Researcher: The target is a bacterial ubiquitin-like domain-containing protein: MENKQDYDDEFIVNLTIDGSPYEEVEVKVTDPQKTIRDQIASIVAVFELPKLDNGGNPIQYLLGQFMDDGEDKILEFEDVDGREQALIDYNIQPGDHLHLISVPIAG

The starting nanobody, numbered sequentially along its chain, is: QVQLVESGGGLVQPGGSLRLSCAASRSVLDFVYMGWYRQAPGKERESVASHFRRQPPIYADSVKGRFTISRDNAKNTVYLQMNSLKPEDTAVYYCTTILKEEAVQSWGQGTQVTVSS

Here is the predicted structure of the unmutated complex.
Amino acid sequence: MENKQDYDDEFIVNLTIDGSPYEEVEVKVTDPQKTIRDQIASIVAVFELPKLDNGGNPIQYLLGQFMDDGEDKILEFEDVDGREQALIDYNIQPGDHLHLISVPIAG
Amino acid sequence: QVQLVESGGGLVQPGGSLRLSCAASRSVLDFVYMGWYRQAPGKERESVASHFRRQPPIYADSVKGRFTISRDNAKNTVYLQMNSLKPEDTAVYYCTTILKEEAVQSWGQGTQVTVSS
């Protein structure tokens, strides 16, 4: 049984987008129980991020968290049992620093 | 931060095989993503094999059925087995990974593969 009462319905995180010339942007998270996969899809749509790189490779986006100790963390789509994960499963807090990573893949 | 070192490239005749190795400075059990890219002279870098953990590998159409990505957990090494090589496979091959503990893609320095008679 997961405890989620530390989350408001909405909160702000800082997002760095891979390949952007800057800069953290403040992003309002409106549903922290939404899956990581769906959070990424929303970010890609809102920021109109590319679906192909310059070489025509499909892009898979991943979400990571920057940690103060330098051991950044990937917010994986699923746990070891195949259960979809959400921001609350990684205990994402207001003011946390997230990184959207673009990974060109085979296709 | 992970260090990646590729080896196993070289000159091979068409139809031949090579196995590329990518030695990692961190445990390969911690890779959420491992991949192989290649870049031929004058071309953009292209992904040839991609493996997100707990999911099946994905291959470029041009190498499907001929190339296989794998790993050896005991040796902390990622492999690309390349069979039935063609001149079109000539390129510098790069290993890449994302650790569960890093929010950035890490790259090796590359190893040259040349397929020529």
């Amino acid at each position: 049984m997961e405890n989620k009462q530390d989350y408001d319905d909405e909160f702000i995180v800082n997002l760095t987008i891979d390949g952007s010339p800057y800069e953290e942007v403040e992003v309002k998270v409106t549903d922290p129980q939404k899956t990581i996969r769906d959070q990424i899809a929303s970010i890609v749509a809102v920021f109109e991020l590319p679906k192909l790189d310059n070489g025509g490779n499909p892009i898979q986006y991943l979400l990571g968290q920057f940690m103060d100790d330098g051991e950044d963390k990937i917010l994986e789509f699923e746990d070891v049992d195949g259960r979809e994960q959400a921001l609350i499963d990684y205990n994402i807090q207001p003011g946390d620093h997230l990184h959207l990573i673009s990974v060109p893949i085979a296709g | 931060q992970v260090q990646l070192v590729e080896s196993g490239g070289g000159l091979v005749q068409p139809g031949g095989s090579l196995r590329l190795s990518c030695a990692a400075s961190r445990s390969v059990l911690d890779f959420v993503y491992m991949g192989w890219y290649r870049q031929a002279p004058g071309k953009e870098r292209e992904s040839v094999a991609s493996h997100f953990r707990r999911q099946p590998p994905i291959y470029a159409d041009s190498v499907k059925g001929r190339f296989t990505i794998s790993r050896d957990n005991a040796k902390n090494t990622v492999y690309l087995q390349m069979n039935s090589l063609k001149p079109e496979d000539t390129a510098v091959y790069y290993c890449t990974t994302i650790l569960k503990e890093e929010a950035v893609q890490s790259w090796g320095q590359g190893t040259q593969v040349t397929v020529s008679s």

Where does it sit?

Modeller: It covers target strands carrying Leu62, Ile74 and Val103, an acidic loop around Glu76, and the tail from Pro104 onward. The nanobody's framework and CDR2 hold the tail, CDR2 also reaches the acidic loop, and CDR1 and CDR3 meet the strands. All structures and outcomes here are predictions, and real binding may differ.

Researcher: What happens with tyrosine 33 to isoleucine plus alanine 103 to phenylalanine?

Modeller: The mutant scores below the starting design, which remains the parent, meaning the best so far. Tyr33 in CDR1 lay against target Val103, and Ala103 in CDR3 against target Asp72. The mutant has no reliable placement, and neither replacement can be singled out.

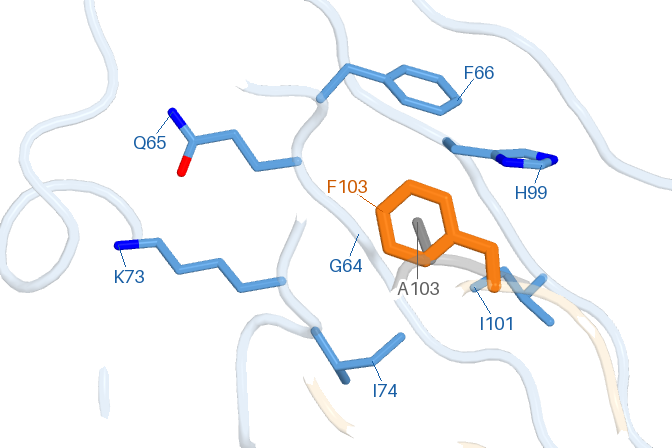
Alanine 103 to phenylalanine near target Ile74, His99 and Ile101, with the old side chain gray, the new one orange and target residues blue. Only one of the repeated predictions is pictured each time, with dashes for its possible hydrogen bonds; the text follows the consensus of the predictions, so the two can differ.

Researcher: And valine 32 to serine, in CDR1?

Modeller: Predicted binding is reduced. Val32 rests on target Ile74 and Glu76, and with serine the docking becomes uncertain. A small polar group probably covers Ile74 poorly.

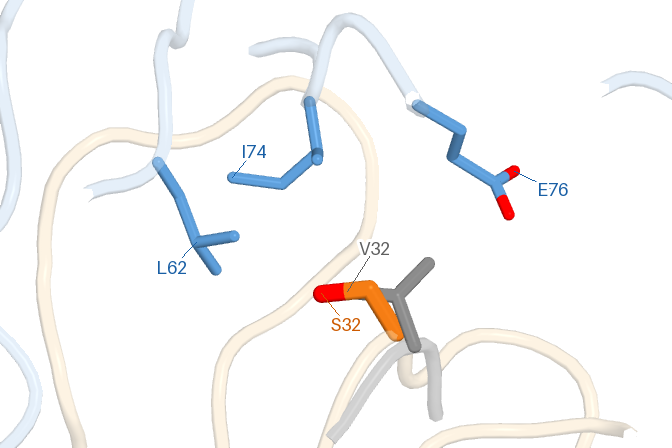
Valine 32 to serine, overlaid on the parent's pose, near target Leu62, Ile74 and Glu76.

Researcher: What about phenylalanine 52 to tryptophan?

Modeller: That is predicted to be harmful. This CDR2 ring nestles against target Gln60, Leu62 and Ile105. The mutant finds no convincing pose, perhaps because the larger ring does not fit.

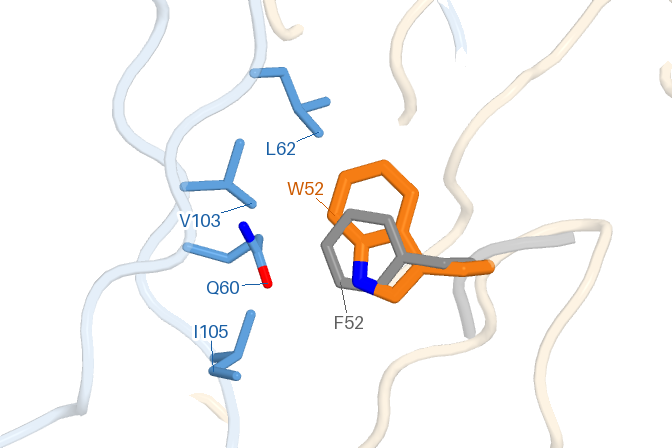
Phenylalanine 52 to tryptophan, overlaid on the parent's pose, near target Gln60, Leu62 and Ile105.

Researcher: How does lysine 100 to serine fare?

Modeller: The modelled interface improves greatly, and this mutant becomes the parent. Either residue at this CDR3 position makes a backbone-to-backbone hydrogen bond with target Ile74, so the contacts do not explain the gain.

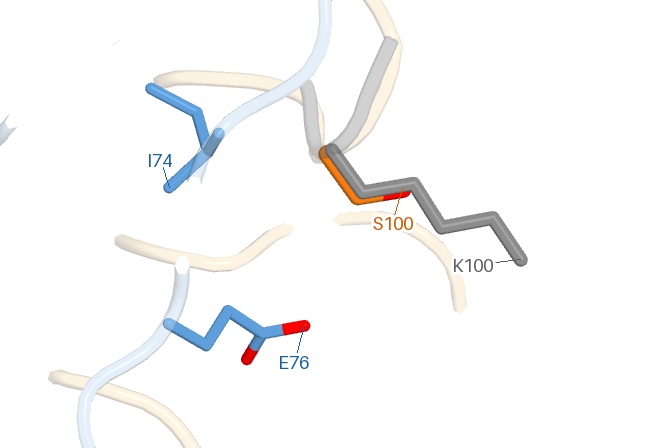
Lysine 100 to serine beside target Ile74 and Glu76.

Researcher: With Ser100 in place, what does phenylalanine 52 to tryptophan do?

Modeller: It scores far below the new parent. The snug contact with target Gln60, Leu62 and Ile105 again gives way to an uncertain pose, suggesting a local size limit.

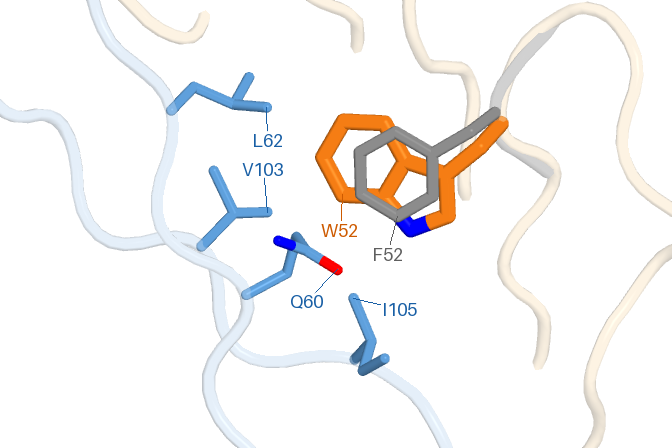
Phenylalanine 52 to tryptophan among target Gln60, Leu62, Val103 and Ile105.

Researcher: Suppose we combine arginine 53 to lysine with tyrosine 59 to isoleucine, both in CDR2.

Modeller: The modelled interaction gets weaker. Lys53 keeps the salt bridge to target Glu76, and either residue at 59 only grazes target Ala106 and Gly107. Elsewhere, nanobody Phe52 gains contact with target Val103 and nanobody Asp61 a backbone hydrogen bond with target Gly107, while nanobody Arg54 stops resting on target Asp79. These mixed shifts identify no clear cause.

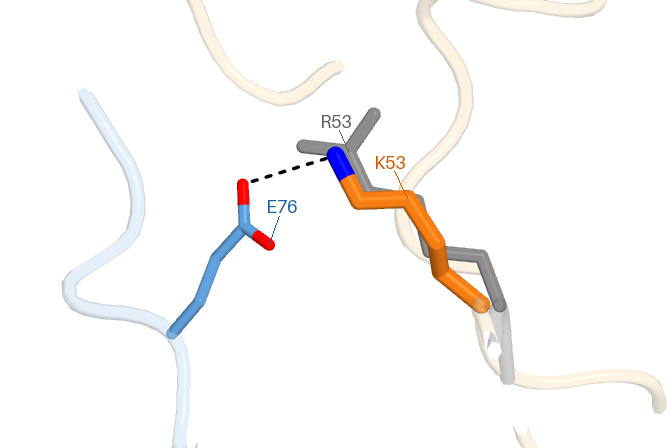
Arginine 53 to lysine beside target Glu76.

Researcher: What of serine 50 to phenylalanine?

Modeller: The modelled interface deteriorates sharply. Ser50 in CDR2 tucks against target Ile105 and hydrogen-bonds to the backbone of Ala106. Phenylalanine lacks the hydroxyl and probably crowds the tail, and no dependable pose emerges.

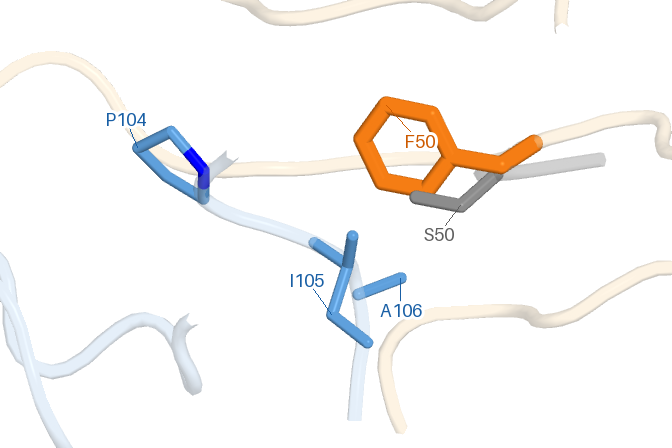
Serine 50 to phenylalanine, overlaid on the parent's pose, near target Pro104, Ile105 and Ala106.

Researcher: And tyrosine 33 to phenylalanine together with serine 50 to lysine?

Modeller: Predicted binding is greatly reduced. The parent uses these positions to hold target Val103, Ile105 and Ala106, whereas the mutant cannot be placed with confidence. A long charged chain at 50 could be awkward, but the pair does not separate the two effects.

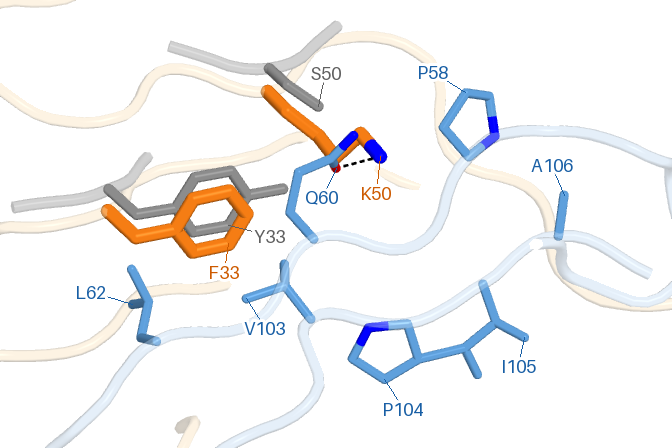
Serine 50 to lysine and tyrosine 33 to phenylalanine near target Val103, Pro104, Ile105 and Ala106.

Researcher: What does valine 32 to tryptophan give?

Modeller: A mutant that scores far below the parent. Trp32 keeps target Ile74 and Glu76 and adds Leu62, but nanobody Arg54 loses its packing against target Asp79 and Val80. The extra bulk may disturb the fit of neighbouring CDR2.

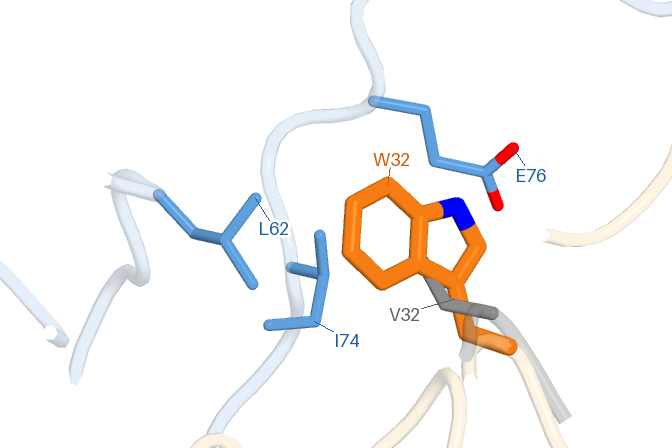
Valine 32 to tryptophan beside target Leu62, Ile74 and Glu76.

Researcher: How about arginine 54 to lysine?

Modeller: The modelled interaction gets much weaker. Lysine keeps arginine's hydrogen bonds to the backbone of target Glu78 and Asp79, but loses the Glu76 salt bridge and the packing on Asp79 and Val80. Nanobody Gln55 also loses its hydrogen bond to target Glu78. Positive charge alone seems insufficient, and arginine's broad, flat end may cover this loop better.

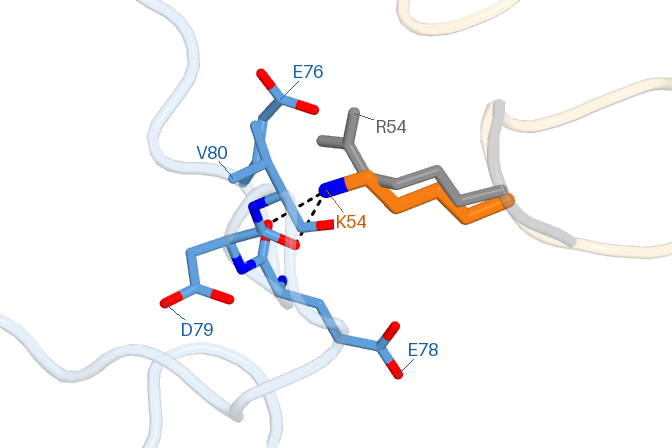
Arginine 54 to lysine near target Glu76, Glu78, Asp79 and Val80.

Researcher: And serine 50 to tyrosine?

Modeller: It is predicted to be very harmful. Serine's fit against target Ile105 and Ala106 is replaced by an unsettled pose. Tyrosine has a hydroxyl too, but at the end of a large ring, so small size appears to matter.

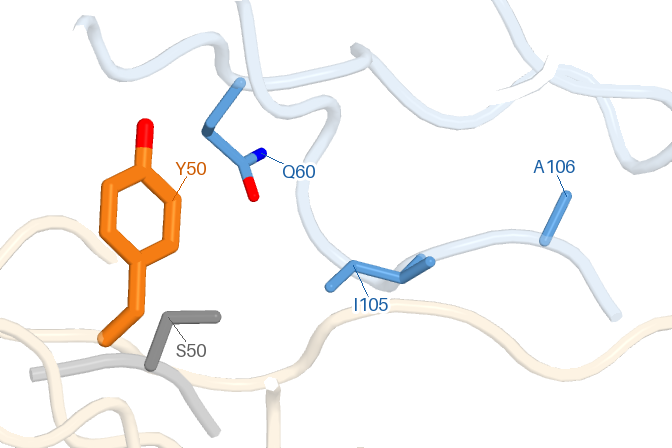
Serine 50 to tyrosine near target Gln60, Ile105 and Ala106.

Researcher: What about tyrosine 33 to phenylalanine with glutamate 101 to tyrosine?

Modeller: Predicted binding is improved, and both replacements pass into the parent. Phe33 keeps target Val103 and adds Ile105, a suitably nonpolar pair. In CDR3, Glu101 sat close to the like charge of target Glu71, whereas Tyr101 is neutral and just brushes target Asp72 and Lys73. Better packing or less repulsion could each contribute, despite nanobody Gln55 losing its hydrogen bond to target Glu78. This also makes Lys50 the likelier problem in the earlier pairing with Phe33.

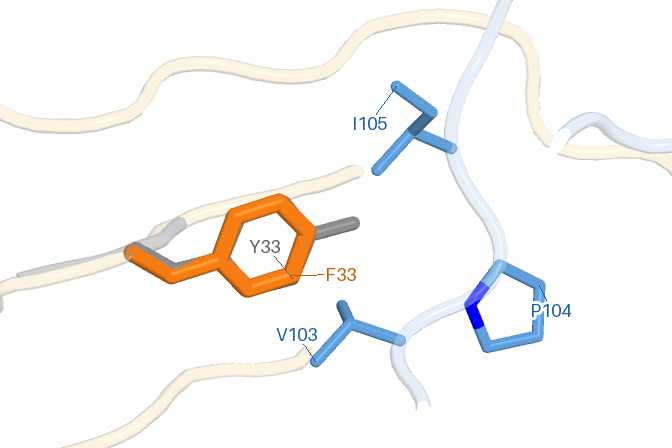
Tyrosine 33 to phenylalanine beside target Val103, Pro104 and Ile105.

Researcher: How does isoleucine 98 to phenylalanine compare?

Modeller: It scores below the parent. Ile98 in CDR3 touches target Ile74 and Val103, while the ring keeps Val103 and trades Ile74 for Leu62 and Ile101. Nanobody Gln55 regains its bond to target Glu78, and nanobody Glu44 leaves target Asn54. The branched shape may suit this hydrophobic patch better.

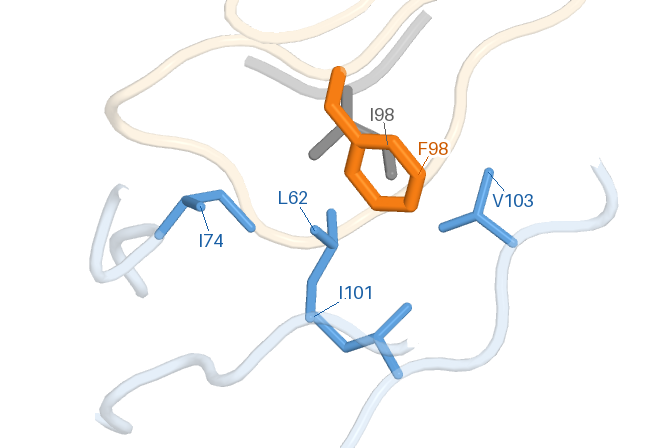
Isoleucine 98 to phenylalanine among target Leu62, Ile74, Ile101 and Val103.

Researcher: What happens with arginine 53 to phenylalanine?

Modeller: The modelled interface deteriorates badly. The salt bridge to target Glu76 disappears, and the ring makes no lasting contact, presumably because it offers a carboxylate neither charge nor a hydrogen bond.

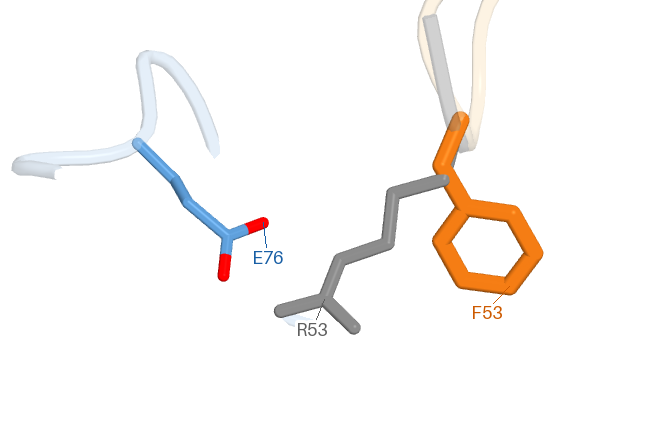
Arginine 53 to phenylalanine near target Glu76.

Researcher: And arginine 54 to tyrosine?

Modeller: The modelled interaction gets stronger, making this mutant the parent. Tyrosine gives up the salt bridge to target Glu76 but still lies against Asp79 and Val80. Lysine lost both, so I infer that flat packing matters more here than charge.

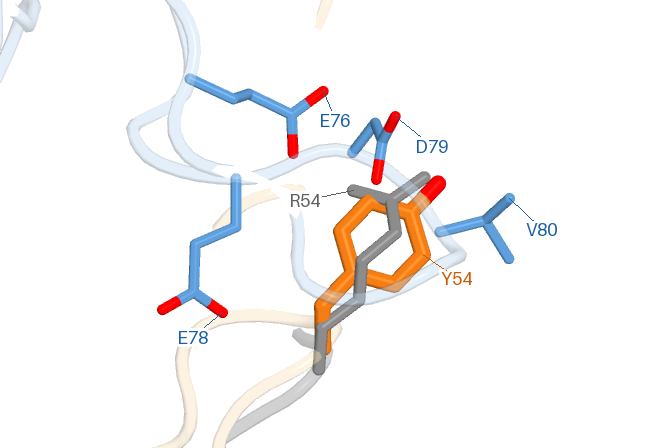
Arginine 54 to tyrosine near target Glu76, Glu78, Asp79 and Val80.

Researcher: What does serine 100 to lysine do in this parent?

Modeller: Predicted binding is reduced. The backbone hydrogen bond with target Ile74 persists, so serine is again preferred for a reason the contacts do not reveal.

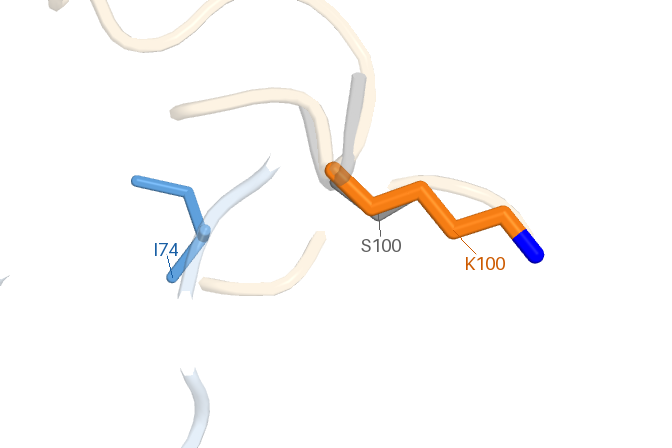
Serine 100 to lysine beside target Ile74.

Researcher: What about arginine 53 to histidine?

Modeller: This is predicted to be harmful. The salt bridge with target Glu76 becomes a hydrogen bond. Histidine is shorter and usually uncharged, which probably makes it a poorer partner.

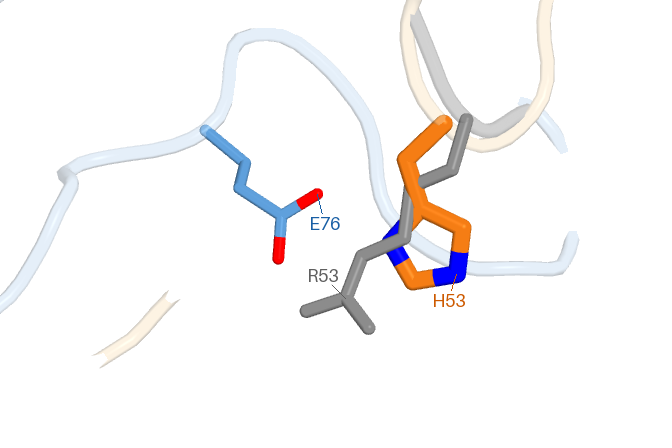
Arginine 53 to histidine beside target Glu76.

Researcher: And tyrosine 54 to arginine with tyrosine 101 to lysine?

Modeller: The mutant scores below the parent. Arg54 restores the salt bridge to target Glu76 and keeps the packing on Asp79 and Val80. In this parent, Tyr101 rests on target Glu71 and shares a backbone hydrogen bond with Asp72, but lysine only skims that stretch. Tyrosine was already preferred at 54, so the cost of Lys101 alone is unknown.

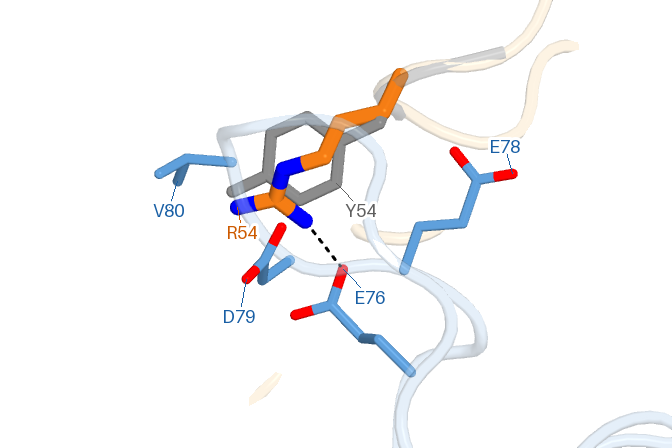
Tyrosine 54 to arginine near target Glu76, Glu78, Asp79 and Val80.

Researcher: Which design comes out best overall?

Modeller: The one carrying Phe33, Tyr54, Ser100 and Tyr101. It scores far above the start, with a confidently modelled interface: QVQLVESGGGLVQPGGSLRLSCAASRSVLDFVFMGWYRQAPGKERESVASHFRYQPPIYADSVKGRFTISRDNAKNTVYLQMNSLKPEDTAVYYCTTILSYEAVQSWGQGTQVTVSS

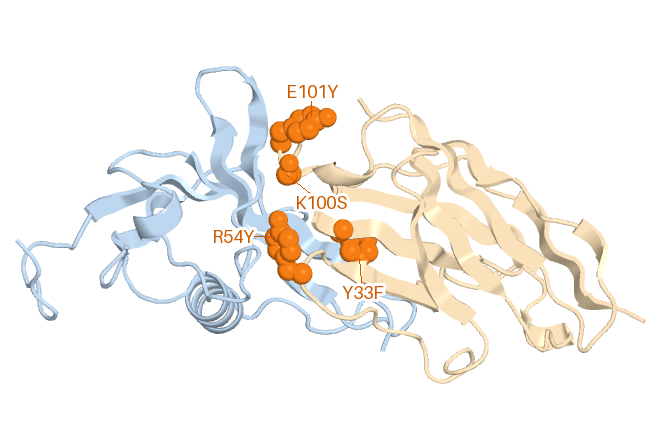
The final complex, with the target pale blue, the nanobody pale orange and side chains that differ from the start as orange spheres.

Researcher: So what does this target want from a binder?

Modeller: The predictions favor closely fitted nonpolar side chains over the target's Leu62, Ile74, Val103 and Ile105, supplied by nanobody Val32, Phe33, Phe52 and Ile98. The target's tail is held by a small serine at 50, along with Tyr37, Ser47 and Ile58, which were never varied.

At the acidic loop, they favor arginine at 53 for target Glu76 and tyrosine at 54 to cover Asp79 and Val80. CDR3 makes backbone hydrogen bonds to target Asp72 and Ile74, and does best with serine at 100 and tyrosine at 101, though Tyr101 was never introduced alone.

They argue against extra bulk at 32, 50, 52 and 98, serine at 32, losing the charge at 53, lysine at 54 or 100, and probably an acidic side chain beside target Glu71.